Side-chain replacements in a minibinder against a DUF1902 protein

A phenylalanine on one helix of the target, a turn away from an isoleucine, gave this site an aromatic landmark among charged neighbours. The target was a DUF1902 domain-containing protein from Alphaproteobacteria, and the binder was a helical design of 89 residues. Every structure and effect described here came from a computer model's assessment of the interface, and none was measured.

Target sequence: MNDPIKFHVIAYQEAEVWLAQGVEYDILARAESFDLLPKAFSEAVAKTIAISAEFDLAPLTGIKPAPAKFKAMLDASNIVQAVDSVRFGKTAPRLDITFAKVA

Starting binder: SISDKEAEKELKKLIKMVDKAPPGDVKVYYEIVDKVKAIRDIADPKGKALFRAVISLLESYIEGGLGKRQIRNVLENAVKLTKIRKARQ

Computed backbone of the complex, before any changes:
């Protein structure tokens, strides 16, 4: 049984667009509202994982962390939503995705 | 079909194009997509699947107005994965 991969996401708004920035893995998604971010982010993760899956590698192999400022934003924010794992493939570990909203 | 070494070399050229692109010049990013499509077309079946996924992610970022860092990251990861595939032979 594999431990789930923890994946924190900072959600914030720029120019009337909502952004979801992964912290441990530099994956970004956008949506028109905060409520739509989890789906948009999950789709971006799925597309990213599909790339490593073509080489039979662990999900997110080779993806570097986000720039350090986003870790700082996460540390200063409150957790507002946890989204259940995104699962890709029969043996892939769960990705436990946790959203934190700035202000 | 294109070798992993040749694909790696081509992808690194595309990263240089991203680095040289003026801020906000999305035309360069679509040129990069076209070049990845050309690589896909001459890749073996697993390479075609890889580059189709790369193209999909690039197009999503470009359409979203998301910038240079995301485009560069996608290409960088494709280089890393191509190197891993080459090393397994």
């Amino acid at each position: 049984m594999n431990d789930p991969i923890k994946f924190h996401v900072i959600a914030y708004q720029e120019a009337e667009v909502w952004l979801a920035q992964g912290v441990e893995y530099d994956i970004l998604a956008r949506a028109e509202s905060f409520d739509l971010l989890p789906k948009a982010f999950s789709e971006a993760v799925a597309k990213t994982i599909a790339i490593s899956a073509e080489f039979d590698l662990a999900p997110l192999t080779g993806i570097k962390p986000a720039p350090a400022k986003f870790k700082a934003m996460l540390d200063a924010s409150n957790i507002v939503q946890a989204v259940d794992s995104v699962r890709f493939g029969k043996t892939a570990p769960r990705l436990d995705i946790t959203f934190a909203k700035v202000a | 079909s294109i070798s992993d070494k040749e694909a790696e070399k081509e992808l690194k050229k595309l990263i240089k194009m991203v680095d040289k692109a003026p801020p906000g010049d999305v035309k360069v990013y679509y040129e990069i997509v076209d070049k990845v499509k050309a690589i896909r077309d001459i890749a073996d079946p697993k390479g075609k699947a890889l580059f189709r996924a790369v193209i999909s992610l690039l197009e999503s970022y470009i359409e979203g107005g998301l910038g240079k860092r995301q485009i560069r990251n996608v290409l960088e990861n494709a280089v890393k994965l191509t190197k891993i595939r080459k090393a397994r032979q």

The binder's third and fourth helices lay across the target's helical Ile51 and Phe55, reaching a strand at Leu28 and a loop from Gly62 to Lys64. Each round altered the template, meaning the best binder so far, and replacements were carried forward only if they improved on it.

Round 1 made the replacement p.Asn77Phe in helix 4, where asparagine had touched target Ile63. Predicted binding was unchanged. The ring also reached target Ile51 and Gly62, but binder Tyr61 lost its hold on target Leu28, so gains and losses may have cancelled.

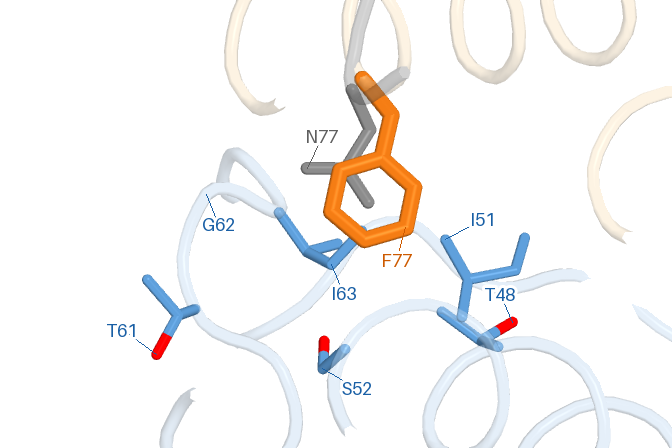
The replacement p.Asn77Phe, with the old side chain in gray, the new in orange, and target residues including Ile51, Gly62 and Ile63 in blue. The close-ups each come from a single predicted structure, whose polar contacts are dashed; the text follows the consensus of the predictions, so the two can differ.

Round 2 tried p.Gln70Met, at a helix 4 glutamine resting against target Leu28. Predicted binding improved, and this became the template. Methionine touched target Asp26 and Ile27 as well as Leu28, suggesting that its flexible, nonpolar chain fitted this stretch more closely.

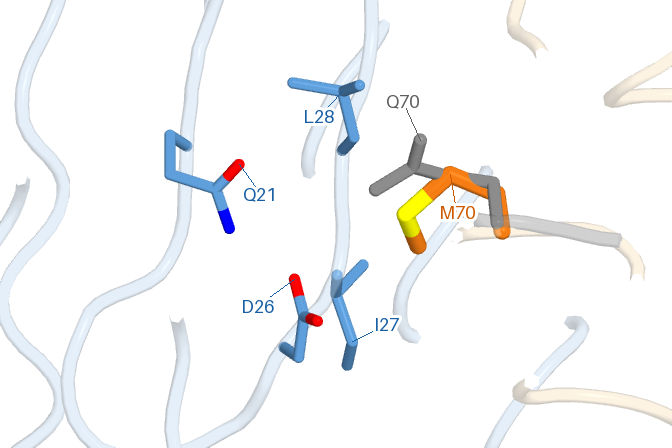
Position 70 with p.Gln70Met, beside target Asp26, Ile27 and Leu28.

In round 3, p.Lys80Gln replaced a helix 4 lysine that hydrogen-bonded to the backbone of target Gly62. Predicted binding was much weaker. Glutamine, probably too short to reach the loop, found no lasting partner, and binder Asn73 lost its hydrogen bond to target Lys64.

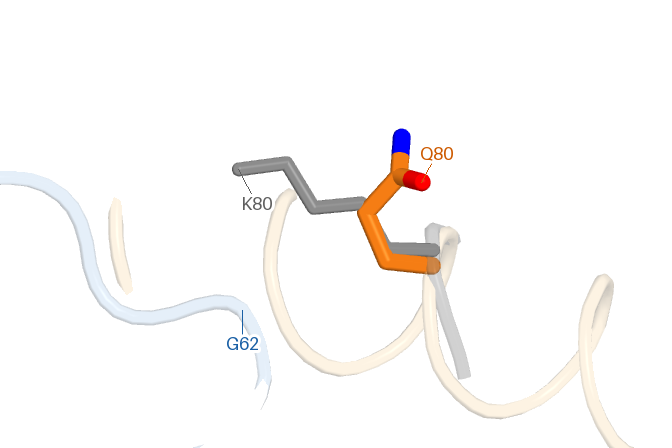
The replacement p.Lys80Gln near target Gly62.

Round 4 introduced p.Tyr61Asn in helix 3, where tyrosine lay against target Leu28 and hydrogen-bonded to its backbone. By the model, this variant was far less likely to bind. It could not be placed reliably on the target, perhaps because a small amide could not fill the space of an aromatic ring.

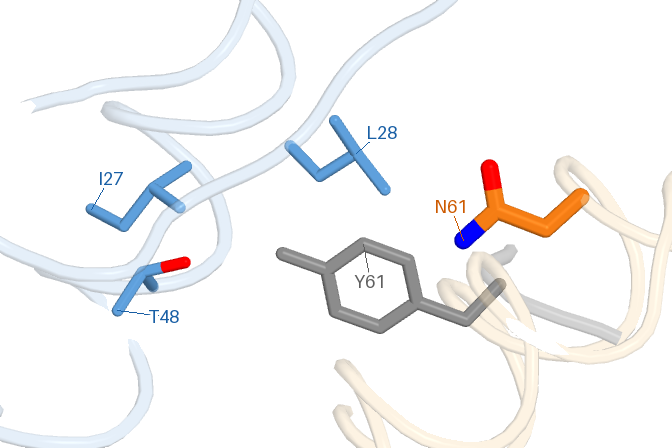
The site of p.Tyr61Asn, with target Ile27, Leu28 and Thr48.

Round 5 tested p.Arg69Val in helix 4. The arginine had formed a salt bridge with target Asp26, hydrogen-bonded to Gln21 and leaned on Pro67. Predicted binding fell sharply, and no dependable arrangement of the complex emerged. Valine presumably lacked both the reach and the charge for this polar patch.

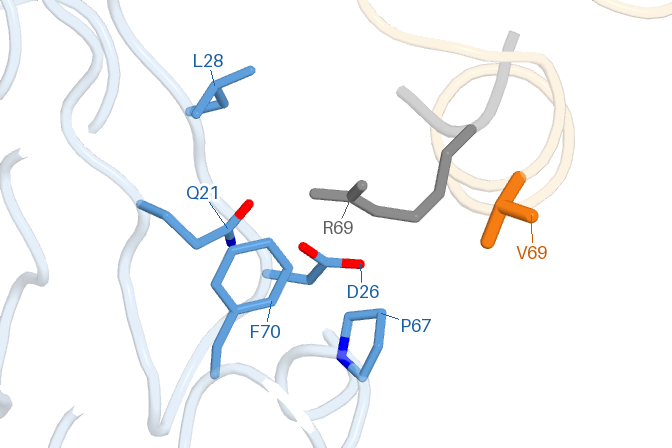
The replacement p.Arg69Val among target Gln21, Asp26 and Pro67.

In round 6, p.Ser60Lys lengthened a helix 3 residue that touched target Lys47. This left predicted binding about the same. The lysine added contact with target Ala44 and a salt bridge to Glu43, though exposed ion pairs often gain little because water competes for them.

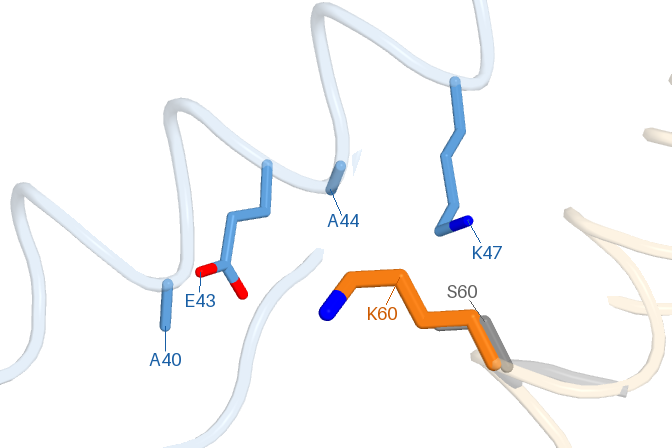
Position 60 with p.Ser60Lys, near target Glu43, Ala44 and Lys47.

Round 7 combined p.Ala49Pro, at a helix 3 contact with target Glu54, and p.Met70Gln, at the methionine spanning target Asp26 to Leu28. Predicted binding was greatly reduced. Proline still touched Glu54, while glutamine kept only Leu28. Helix strain from proline and the lost packing may both have contributed.

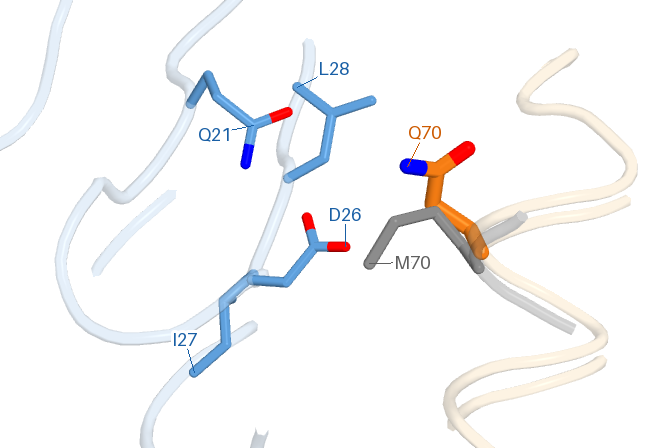
The p.Met70Gln replacement beside target Asp26, Ile27 and Leu28.

Round 8 paired p.Val54Ala with p.Tyr61Phe in helix 3, where valine had touched target Ile51 and tyrosine had bonded to the Leu28 backbone. The pair made predicted binding far weaker. No trustworthy placement was obtained, leaving it unclear whether the smaller side chain, the missing hydroxyl or both were responsible.

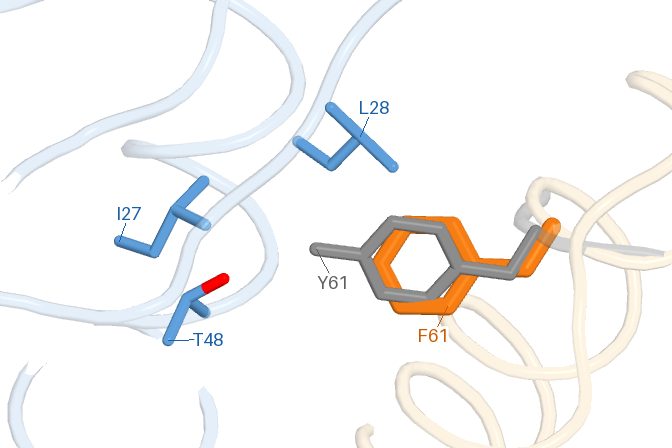
The p.Tyr61Phe variant laid onto the earlier design's pose, with target Ile27, Leu28 and Thr48.

In round 9, p.Leu57Phe changed a helix 3 leucine seated on target Thr48 and Ile51. Predicted binding was reduced. The ring met target Lys47 instead, and binder Val54 and Met70 both lost contacts, suggesting that its bulk shifted the binder.

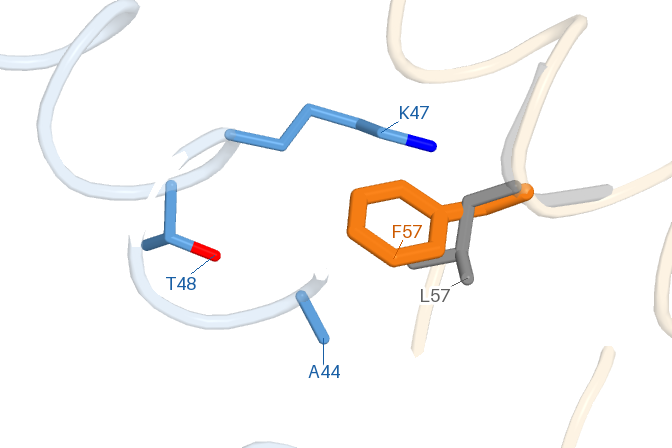
The replacement p.Leu57Phe near target Ala44, Lys47 and Thr48, with the old binder laid onto the new pose.

Round 10 made p.Glu76Tyr and p.Ile84Phe in helix 4. Glutamate had formed a salt bridge with target Lys64, and isoleucine had touched target Leu57. The model rated the variant less likely to bind. Phenylalanine kept its predecessor's contact, whereas tyrosine had no stable partner. The lost bridge was a plausible cause, although neither change was tested alone.

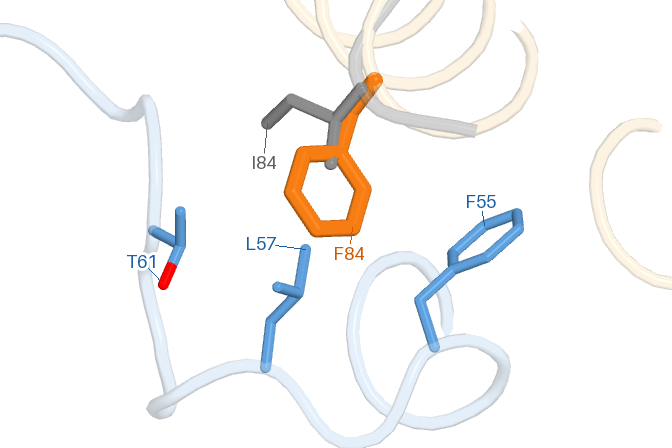
The p.Ile84Phe replacement with target Phe55, Leu57 and Thr61.

Round 11 joined p.Glu8Ile, away from the interface in helix 1, with p.Gly64Gln, at a helix 3 glycine whose backbone hydrogen-bonded to target Arg30. Predicted binding was stronger, and both entered the template. Glutamine retained that bond and added another to the backbone of Arg30, while isoleucine stayed clear of the target. The extra bond may have helped, but an indirect effect from position 8 remained possible.

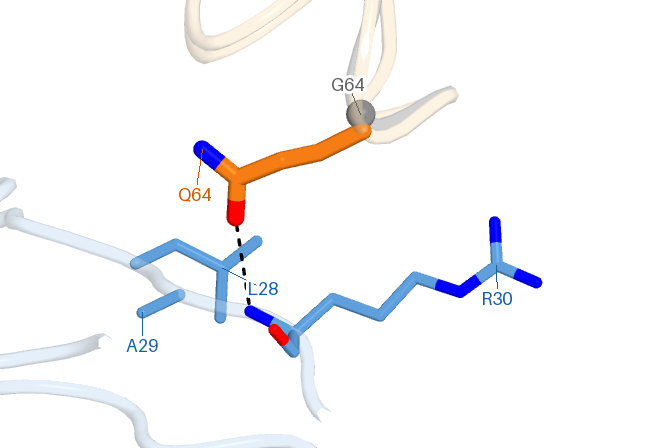
Position 64 with p.Gly64Gln, alongside target Leu28, Ala29 and Arg30.

In round 12, p.Leu50Phe replaced a helix 3 leucine that touched target Phe55. Predicted binding improved, making this the next template. The ring contacted target Ile51, Glu54 and Phe55, and broader coverage of that helix was the likely benefit.

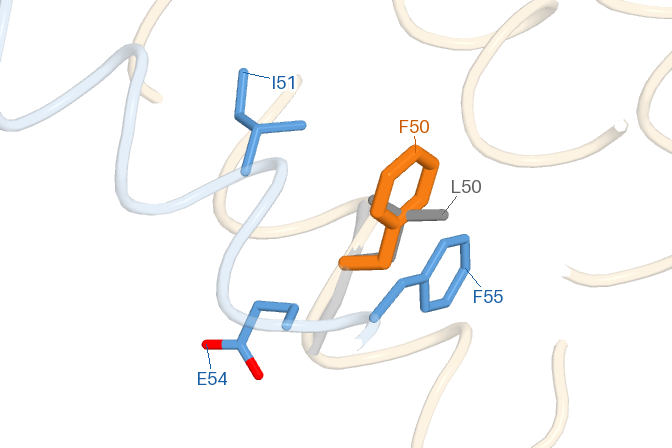
The replacement p.Leu50Phe against target Ile51, Glu54 and Phe55.

Round 13 applied p.Phe50Ile to that same ring over target Ile51, Glu54 and Phe55. Predicted binding held level, so phenylalanine stayed. Isoleucine kept the Glu54 and Phe55 contacts, suggesting that a hydrophobic side chain reaching both could serve without being aromatic.

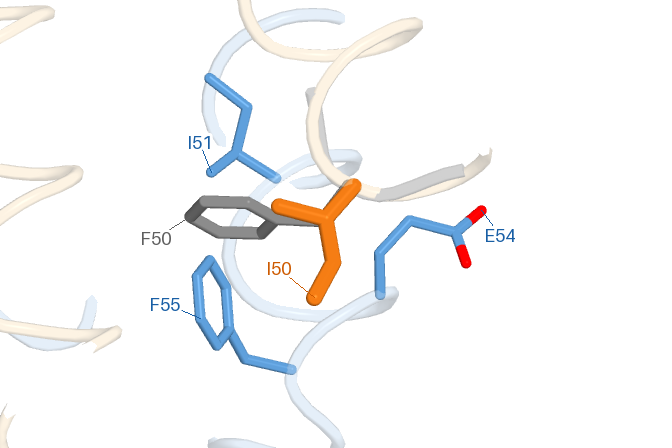
The replacement p.Phe50Ile against target Ile51, Glu54 and Phe55.

Round 14 tried p.Ala53Asp, at a helix 3 alanine facing target Ala50 and Ile51. There was no appreciable change in predicted binding. Aspartate touched Ile51 and the like-charged target Glu54, and a new salt bridge from binder Arg52 to Glu54 may have offset the repulsion.

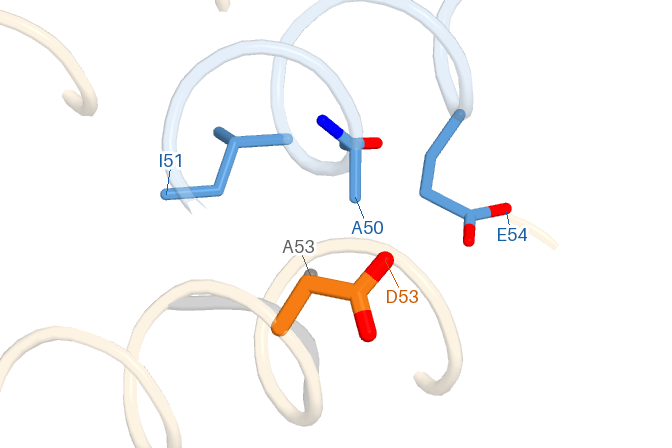
Position 53 with p.Ala53Asp, facing target Ala50, Ile51 and Glu54.

Round 15 combined p.Tyr61His and p.Met70Lys, at two residues that both lay against target Leu28. Predicted binding was unchanged. Histidine only grazed Leu28, while lysine rested on it and formed a salt bridge with target Asp26 and a hydrogen bond to its backbone. These polar gains possibly compensated for the smaller ring.

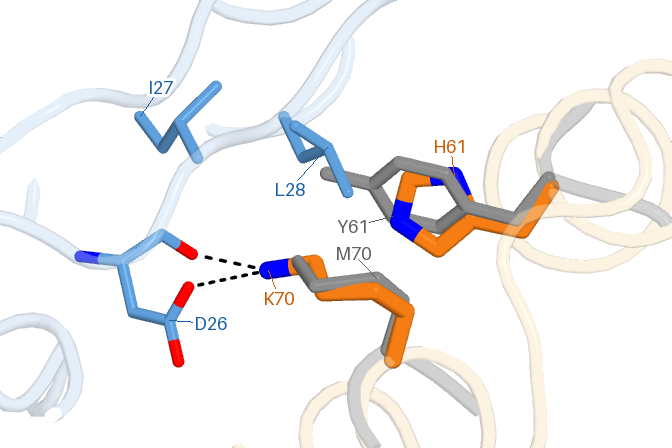
The replacements p.Met70Lys and p.Tyr61His near target Asp26, Ile27 and Leu28.

In round 16, p.Met70Gln accompanied p.Thr82Leu in helix 4. Methionine had covered target Asp26 to Leu28, and threonine had scarcely reached target Phe55. By the model, the variant was about as likely to bind as the template. Leucine settled against Phe55, perhaps balancing glutamine's narrower contact and the loss of binder Tyr61's hold on Leu28.

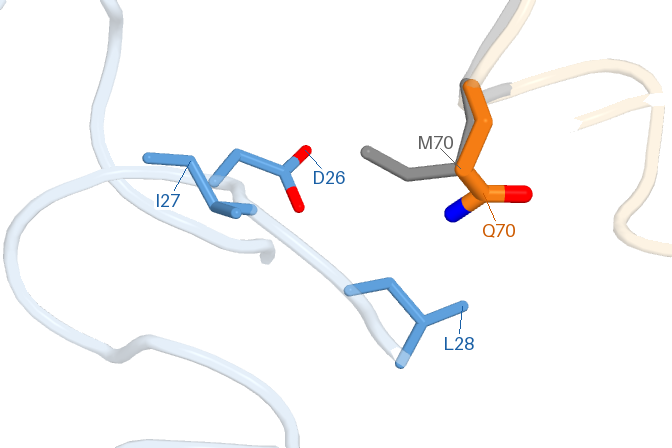
The p.Met70Gln replacement with target Asp26, Ile27 and Leu28.

Round 17 made p.Leu81Gln and p.Thr82Met in helix 4, where leucine sat among target Ile51, Ser52, Leu57 and Thr61, and threonine skimmed Phe55. Predicted binding stayed about the same. Glutamine gave up Ile51 but hydrogen-bonded to the Thr61 backbone, possibly an even trade, and methionine made little contact with Phe55.

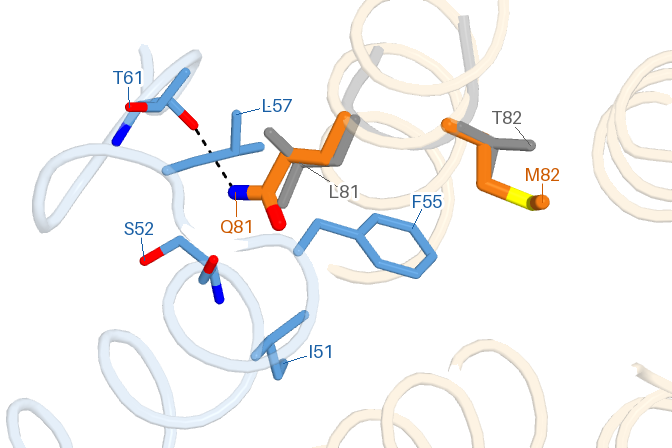
The replacements p.Leu81Gln and p.Thr82Met among target Ile51, Ser52, Phe55, Leu57 and Thr61.

The best design overall was the template from round 12, carrying p.Glu8Ile, p.Leu50Phe, p.Gly64Gln and p.Gln70Met. Its predicted binding was far stronger than that of the starting binder, and its interface was modelled with confidence.

Final binder: SISDKEAIKELKKLIKMVDKAPPGDVKVYYEIVDKVKAIRDIADPKGKAFFRAVISLLESYIEQGLGKRMIRNVLENAVKLTKIRKARQ

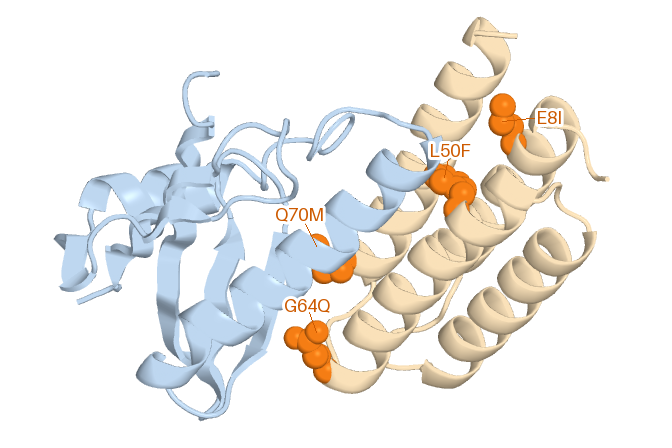
The whole final complex, with the target in pale blue, the binder in pale orange and side chains that differ from the start as orange spheres.

Against the target's helix, the predictions favored hydrophobic coverage of Ile51 and Phe55, with phenylalanine or isoleucine at binder position 50 and leucine in preference to phenylalanine at 57. Along target Asp26 to Arg30, they favored binder Tyr61, Arg69 and Met70, although histidine at 61 with lysine at 70 did as well, as did glutamine at 70 with leucine at 82. Binder Gln64 was favored in company with Ile8. The target's loop from Gly62 to Lys64 was best served by the long, charged binder Lys80 and possibly by Glu76.

Binder positions 53, 60, 77, 81 and 82 accepted the replacements tried without net predicted gain, so extra contacts alone were a poor guide. The clearest changes to avoid, by the model, were shorter, neutral residues in place of binder Arg69 or Lys80 and asparagine at 61, along with the pairs p.Val54Ala with p.Tyr61Phe and p.Ala49Pro with p.Met70Gln.